# Designing a minibinder for a FecR domain protein

The target was a FecR domain-containing protein from Nitrosomonadales, possibly represented here by a single domain. Its binding site consisted of an exposed strand edge and the neighbouring sheet surface.

Target sequence: MNAWKSRLSWTVAAIFLSATTAFADEVIGTVKSVKGEVSIVRSNAYIMGISGMQLMEIDKIITGPDSAVGVTLQDGTLMSFGSKSVSQLNRFRYDPARQNGNMLVTLSKGSMRFVTGLLGKRNPSAVSIRTPTSTIAVYGTDFIVSVGKE

Starting sequence of the 77-residue minibinder: QPNYDAVVTDPNGKTYKLDAEQFIKFYDKLKESDEDYTIVINSSPEIMKYFKENGGKDFFKDIGEIADELLKELEQQ

A model of the two together, with the target as the first chain:
């Protein structure tokens, strides 16, 4: 009887420590500005997007009507998403010492403005933006992607 | 710098490279369609002026203002 309760207590403590460490290793960017309603979907939980919030790989970013969000990634990439947008930060790997890595962002609906950071400036082919109909490489240093009709 | 201001991808994956004048004309026709197009445009003054003057794609304006403010903040850090 007591051994079972002790194992459960230790297991819970170990899980919390592991989760904290994993977050620190996977921070890829930051929410810098919010207008209107912005949600971050992480591990099937909806989190209100606020300025200063840290972003992780595989986070989804969702904007409501009359809403917008600006975010930065670790390489200095700036992205903003307009109203009624759905996007995901599928992959971001960046080595600041070598300025190499890769990035995959999905825009399923809505619009985004992409201001190319160090990763994409050094190697444009390392950055991909995926839409329902295409995969887009970097298009200059400052461009807009719009998907569908709004 | 490429000599085109926009790339449009239709639902079949075919791409069209357009200058600002060609894009503006194409976009007016696209507004009547329910098909899913992917539009990639640079921040050309001609295209931004068109959006501002033609009923304001307010979300493009908001995107631009947020990006400009963020770039200014990054310069201060």
């Amino acid at each position: 009887m007591n051994a079972w309760k002790s194992r459960l207590s230790w297991t819970v403590a170990a899980i919390f420590l592991s989760a904290t460490t994993a977050f620190a290793d996977e921070v890829i960017g930051t929410v810098k500005s919010v207008k209107g309603e912005v949600s971050i979907v992480r591990s099937n939980a909806y989190i209100m997007g606020i300025s200063g919030m840290q972003l992780m790989e595989i986070d989804k970013i969702i904007t409501g009507p009359d809403s917008a969000v600006g975010v930065t990634l670790q390489d200095g990439t700036l992205m903003s998403f307009g109203s009624k947008s759905v996007s995901q930060l599928n992959r971001f790997r960046y080595d600041p010492a070598r300025q190499n890595g890769n990035m995959l962002v999905t825009l399923s609906k809505g619009s985004m403005r992409f201001v190319t950071g160090l990763l994409g400036k050094r190697n444009p082919s390392a950055v991909s933006i995926r839409t329902p109909t295409s995969t887009i490489a970097v298009y200059g240093t400052d461009f807009i992607v719009s998907v569908g009709k709004e | 710098q490429p000599n085109y201001d926009a790339v449009v991808t239709d639902p079949n994956g075919k791409t069209y490279k357009l200058d600002a004048e060609q894009f503006i004309k194409f976009y007016d026709k696209l507004k009547e369609s329910d098909e899913d197009y992917t539009i990639v445009i640079n921040s050309s003054p001609e295209i931004m002026k068109y959006f501002k003057e033609n009923g304001g794609k307010d979300f493009f304006k908001d995107i631009g203002e947020i990006a400009d403010e963020l770039l200014k903040e990054l310069e201060q850090q």

Initially, the binder's third strand paired with the target's Ile144 and Ser146, while its third helix lay across the target's Leu78, Ser80 and Arg113. All structures were generated by a model, and their effects on binding were computed rather than measured. Each variant was built from, and compared with, the best design so far, called the working design.

## The loops and third helix

The first variant changed tyrosine 37 to phenylalanine, just before the binder's third strand, and was expected to bind as well as the starting design. Either residue made a backbone hydrogen bond to the target's Gly148, so the hydroxyl seemed dispensable. Tyr37 stayed.

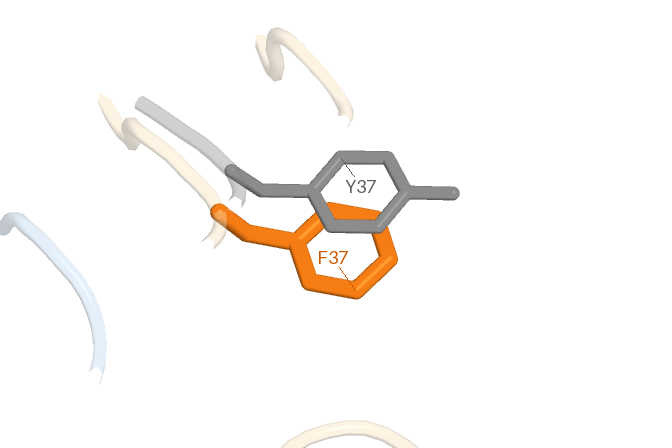
Tyrosine 37 to phenylalanine, with no target residue near enough to draw; close-ups show old side chains in gray, new ones in orange and target residues in blue. Dashes in these pictures mark polar contacts in a single prediction; some don't hold up in repeat predictions, and the text doesn't count them.

Next to the working design, leucine 71 to glutamate in the third helix was predicted to bind equally well. Glutamate kept leucine's contacts with the target's Leu78 and Val115, despite bringing a like charge near its Asp142. The substitution was not kept.

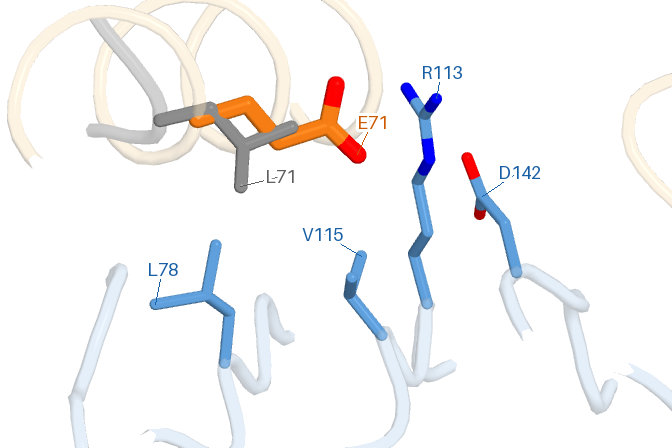
Leucine 71 to glutamate, with target Leu78, Arg113, Val115 and Asp142.

Changing phenylalanine 59 to leucine, in the loop before that helix, boosted predicted binding and was adopted. Phenylalanine had rested on the target's Ser111, whereas leucine made no consistent contact. However, binder Ser43 gained contacts with target Phe143 and Ile144, suggesting that the smaller side chain let the binder settle differently.

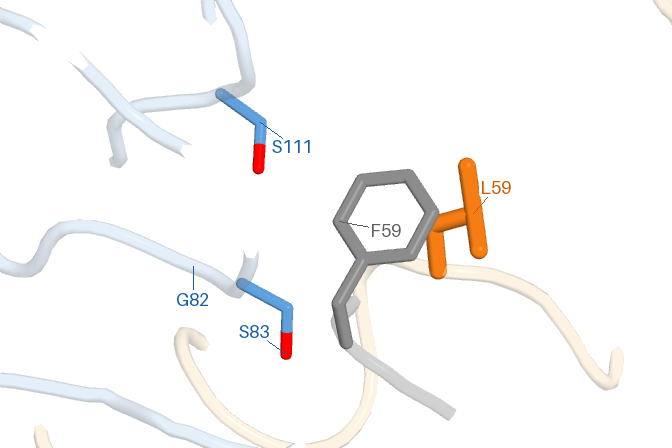
Phenylalanine 59 to leucine, with target Gly82, Ser83 and Ser111.

With serine 44 to lysine in a loop and leucine 70 to tyrosine in the third helix, modelled binding held steady. Lys44 lost serine's faint contact with the target's Asp142. Leu70 had touched target Gly70 and Leu78; tyrosine kept Leu78, reached Lys32 and Val71, and hydrogen-bonded to Thr72. Neither substitution was retained.

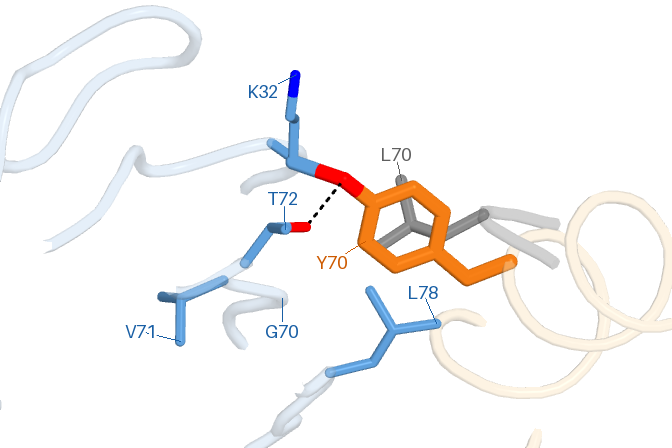
Leucine 70 to tyrosine, with target Lys32, Gly70, Val71, Thr72 and Leu78.

Phenylalanine 60 to isoleucine, in the loop before the third helix, was probably neutral by prediction. Phenylalanine had no consistent target contact at this stage, and isoleucine only grazed the target's Ile144. Although binder Ser43 lost its recent gains, the change made little overall difference, and Phe60 remained.

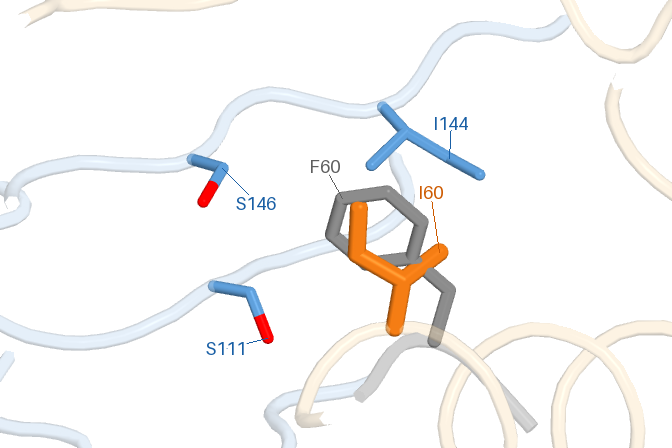
Phenylalanine 60 to isoleucine, with target Ser111, Ile144 and Ser146.

A variant combining serine 33 to aspartate in the first helix with isoleucine 63 to methionine in the third was expected to bind more tightly. Asp33 gave up a marginal contact with the target's Lys149. Ile63 had been resting only on target Ile144, while methionine also covered Ser80 to Gly82 and Ser111 to Arg113, with a backbone hydrogen bond to Ser80. Its long, flexible side chain plausibly suited this surface, but neither substitution was tested alone. Both were carried forward.

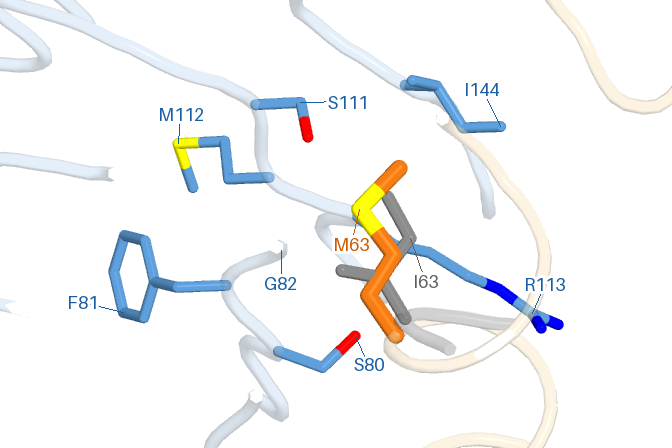
Isoleucine 63 to methionine, with target Ser80 to Gly82, Ser111 to Arg113 and Ile144.

## The binder's sheet and flanking helices

Compared with this working design, aspartate 10 to asparagine in the first strand was predicted to bind worse and was discarded. Both residues merely brushed the target's Thr133. Elsewhere, binder Val7 left target Tyr139 and binder Tyr27 lost a hydrogen bond to target Lys149, so the effect may have been indirect.

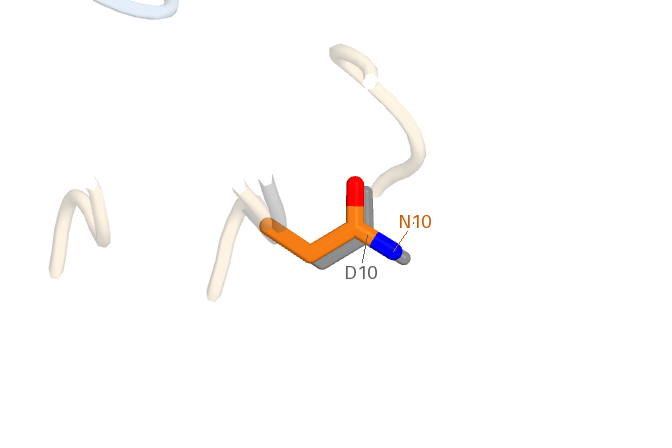
Aspartate 10 to asparagine, with no target residue near enough to draw.

Swapping glycine 64 to asparagine in the third helix strengthened predicted binding. Glycine had hydrogen-bonded to the target's Arg113 through its backbone; asparagine did so through its side chain, whose amide oxygen was a natural partner for arginine. Binder Phe60 also settled against target Ser146. Asn64 joined the working design.

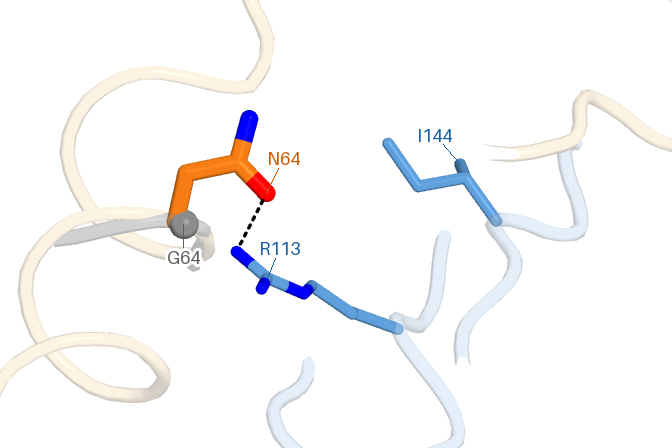
Glycine 64 to asparagine, with target Arg113 and Ile144.

When isoleucine 41 to phenylalanine in the third strand accompanied isoleucine 66 to lysine in the third helix, modelled binding stayed level. Phe41 preserved the backbone pairing with the target's Ile144 and added packing against it. Lys66 kept isoleucine's contacts with target Ser33, Ala68 and Val69, extending to Val34 and Lys35. The wider contact brought no net benefit, and the pair was dropped.

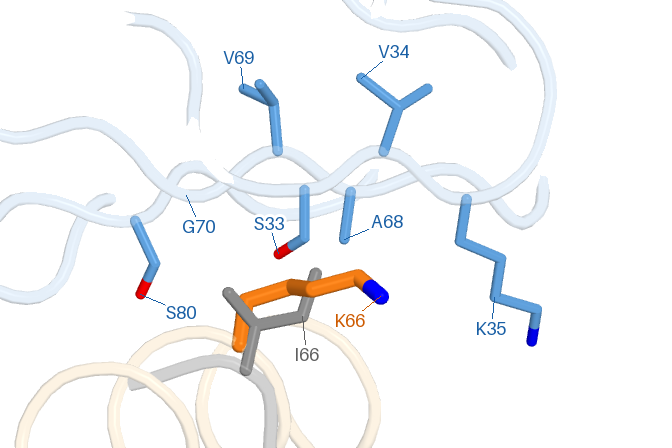
Isoleucine 66 to lysine, with target Ser33 to Lys35, Ala68 to Gly70 and Ser80.

Tyrosine 27 to glutamine, in the first helix, probably made a weaker binder, according to the model. Tyrosine had lain against the target's Lys149 and hydrogen-bonded to it, while glutamine made no lasting contact. Binder Leu30 also left that lysine, suggesting that the ring helped hold the helix in position. Tyr27 was retained.

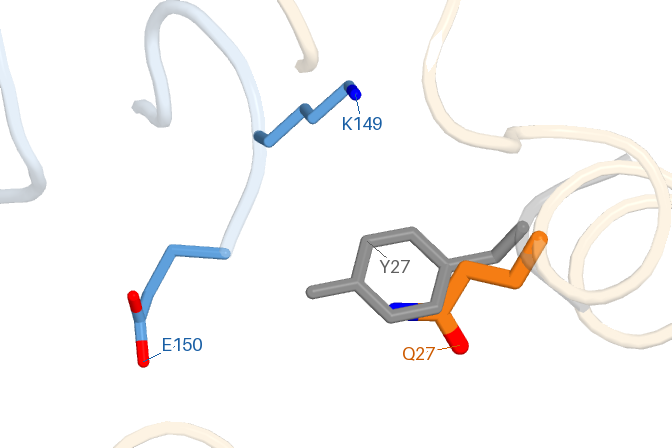
Tyrosine 27 to glutamine, with target Lys149 and Glu150.

The tyrosine 37 to serine variant was expected to bind less tightly and was set aside. The backbone hydrogen bond to the target's Gly148 survived, so the contacts did not explain the decline. Since phenylalanine had been tolerated, an aromatic ring may have supported the binder's own structure here.

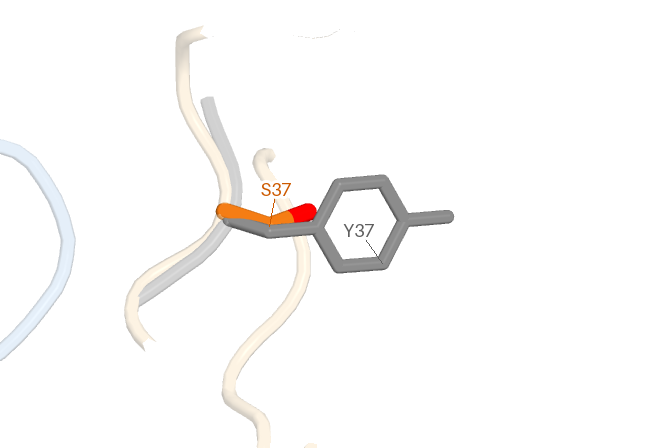
Tyrosine 37 to serine, with no target residue near enough to draw.

Relative to the working design, serine 43 to methionine, just after the third strand, was predicted to bind better. Serine had by then only skimmed the target's Asp142. Methionine nestled against target Arg113, Asp142, Phe143 and Ile144 and formed a backbone hydrogen bond with Asp142, apparently extending the strand pairing while covering nonpolar surface. It was adopted, although binder Tyr27 lost contacts with target Lys149.

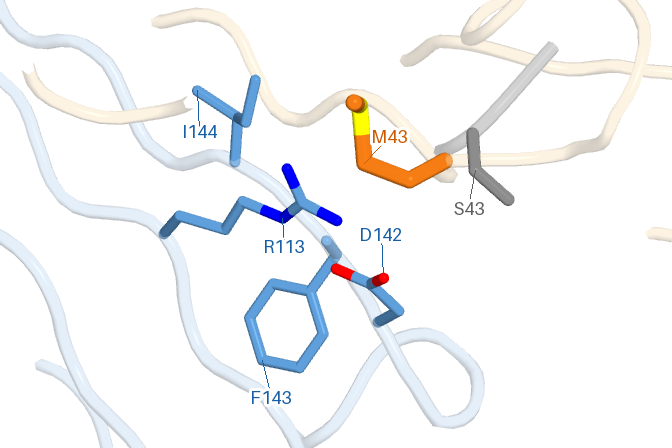
Serine 43 to methionine, with target Arg113, Asp142, Phe143 and Ile144.

Introducing threonine 15 to glutamate in the second strand did not alter predicted binding. Neither residue consistently touched the target, which probably explained the indifference to charge. Thr15 stayed.

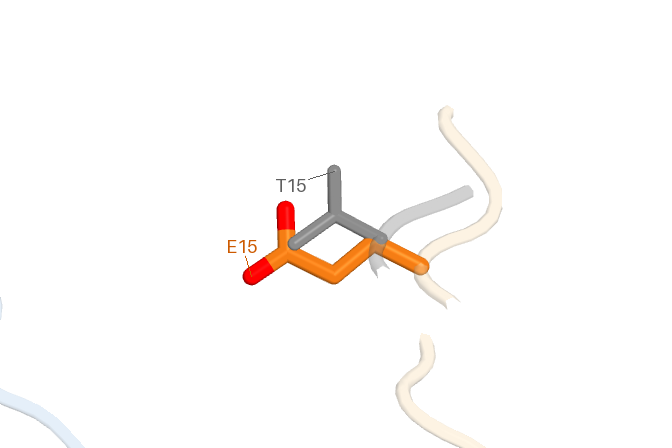
Threonine 15 to glutamate, with no target residue near enough to draw.

With isoleucine 41 to tyrosine in the third strand, modelled binding dropped. Both residues paired with and leaned on the target's Ile144, but binder Met43 lost contact with target Phe143. Phenylalanine had been tolerated in an earlier double substitution, so the hydroxyl or crowding of the newly added methionine may have been responsible. Ile41 was kept.

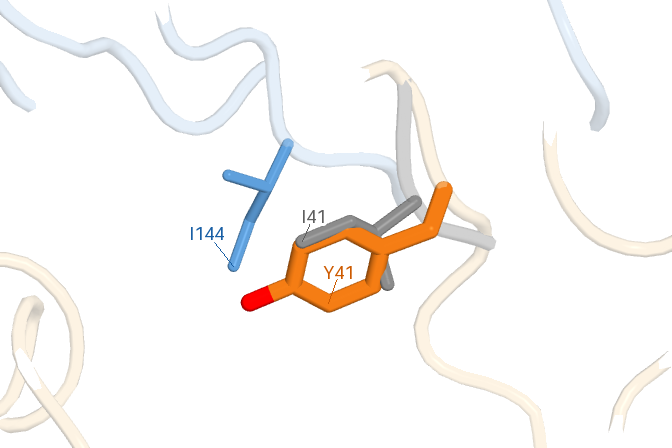
Isoleucine 41 to tyrosine, with target Ile144.

## The helix face and the ends of the paired strand

Leucine 71 to phenylalanine in the third helix was probably a neutral change in predicted binding, and it was not adopted. The ring kept the target's Val115 but lost its Leu78. Together with the glutamate variant, this suggested a permissive position.

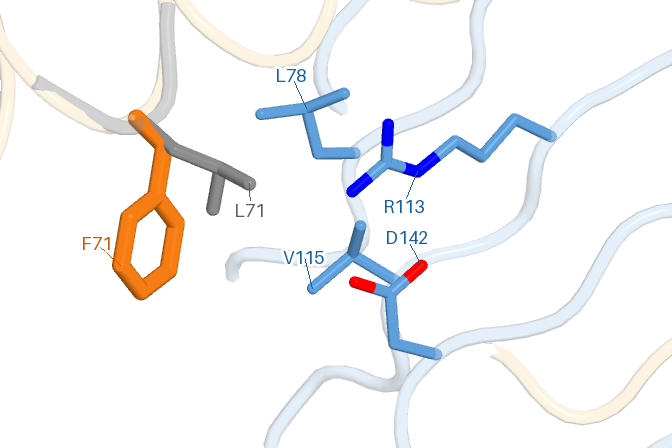
Leucine 71 to phenylalanine, with target Leu78, Arg113, Val115 and Asp142.

The methionine 63 to glutamine variant was expected to match the working design. Glutamine lost packing against target Ser111 to Arg113 and Ile144, but its side chain hydrogen-bonded to Ser111 and to the backbone of Ser80 and Gly82. Polar bonds apparently compensated for the lost packing. Met63 remained.

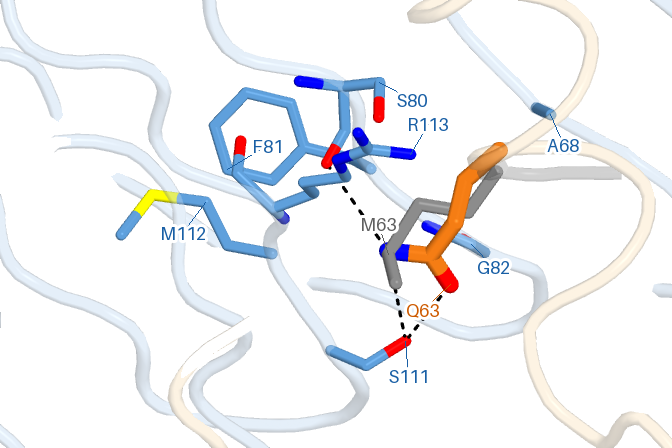
Methionine 63 to glutamine, with target Ala68, Ser80 to Gly82 and Ser111 to Arg113.

Beside the working design, isoleucine 66 to glutamine was predicted to bind equally well. Glutamine stayed on the target's Ala68, left its Val69 and replaced packing on its Ser33 with a hydrogen bond. This helix position seemed to accept polar and nonpolar residues alike, and Ile66 was retained.

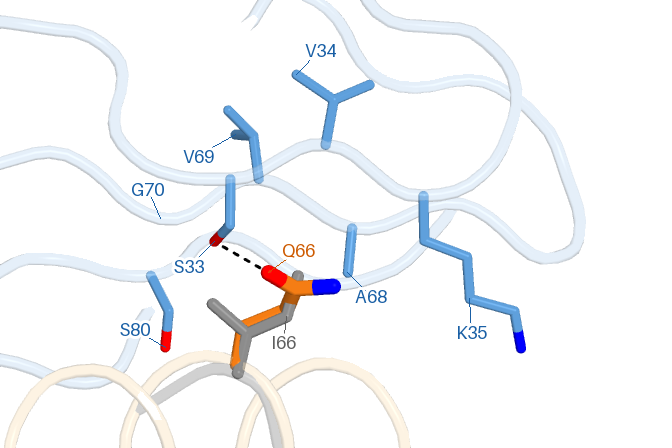
Isoleucine 66 to glutamine, with target Ser33 to Lys35, Ala68 to Gly70 and Ser80.

Making aspartate 36 to tryptophan and methionine 43 to lysine, in the loops flanking the third strand, severely impaired predicted binding. Aspartate had lightly touched target Gly148 and Lys149, whereas tryptophan lay over Ser146 to Gly148. Lys43 lost methionine's backbone bond to target Asp142 and its packing on Phe143 and Ile144, and placed a positive charge beside Arg113. Those losses and the repulsion offered a plausible explanation, although tryptophan may have contributed. Both were discarded.

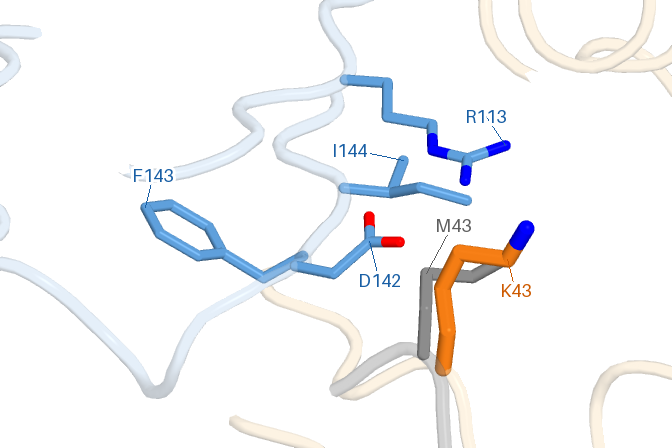
Methionine 43 to lysine, with target Arg113, Asp142, Phe143 and Ile144.

## What the target favored

The best design carried Asp33, Met43, Leu59, Met63 and Asn64. It had a confidently modelled interface and was predicted to bind far better than the starting design.

Final sequence: QPNYDAVVTDPNGKTYKLDAEQFIKFYDKLKEDDEDYTIVINMSPEIMKYFKENGGKDLFKDMNEIADELLKELEQQ

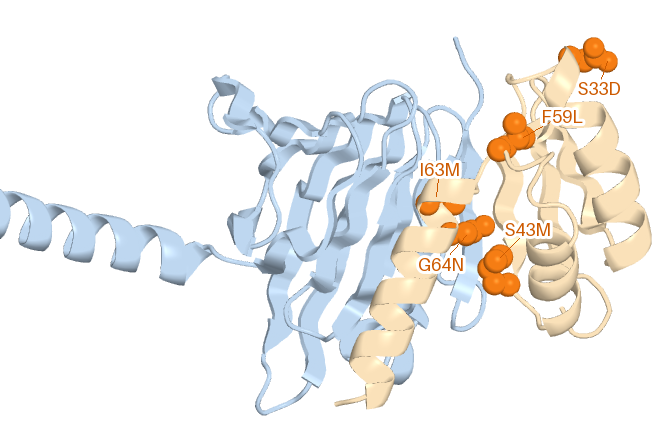
The final complex, with the target in pale blue, the binder in pale orange and the substituted side chains as orange spheres.

The predictions favored a binder that paired its backbone, through positions 37, 39, 41 and 43, with the target's edge from Asp142 to Gly148. They preferred an aromatic residue at binder position 37, isoleucine over tyrosine at 41, methionine at 43 and leucine over phenylalanine at 59. Binder Tyr4, Val7 and Val40 covered the target's Tyr139.

On the binder's third helix, the predictions favored a long, uncharged side chain at 63, either methionine or glutamine, and asparagine at 64 to engage the target's Arg113. Binder Asp62 and Asp68 formed salt bridges with target Lys35 and Arg113, respectively, though neither was varied. Positions 66 and 71 tolerated varied chemistry.

The predictions argued against removing the binder's rings at 27 or 37, replacing its Asp10 with asparagine, or combining tryptophan at 36 with lysine at 43, where a positive charge faced the target's Arg113.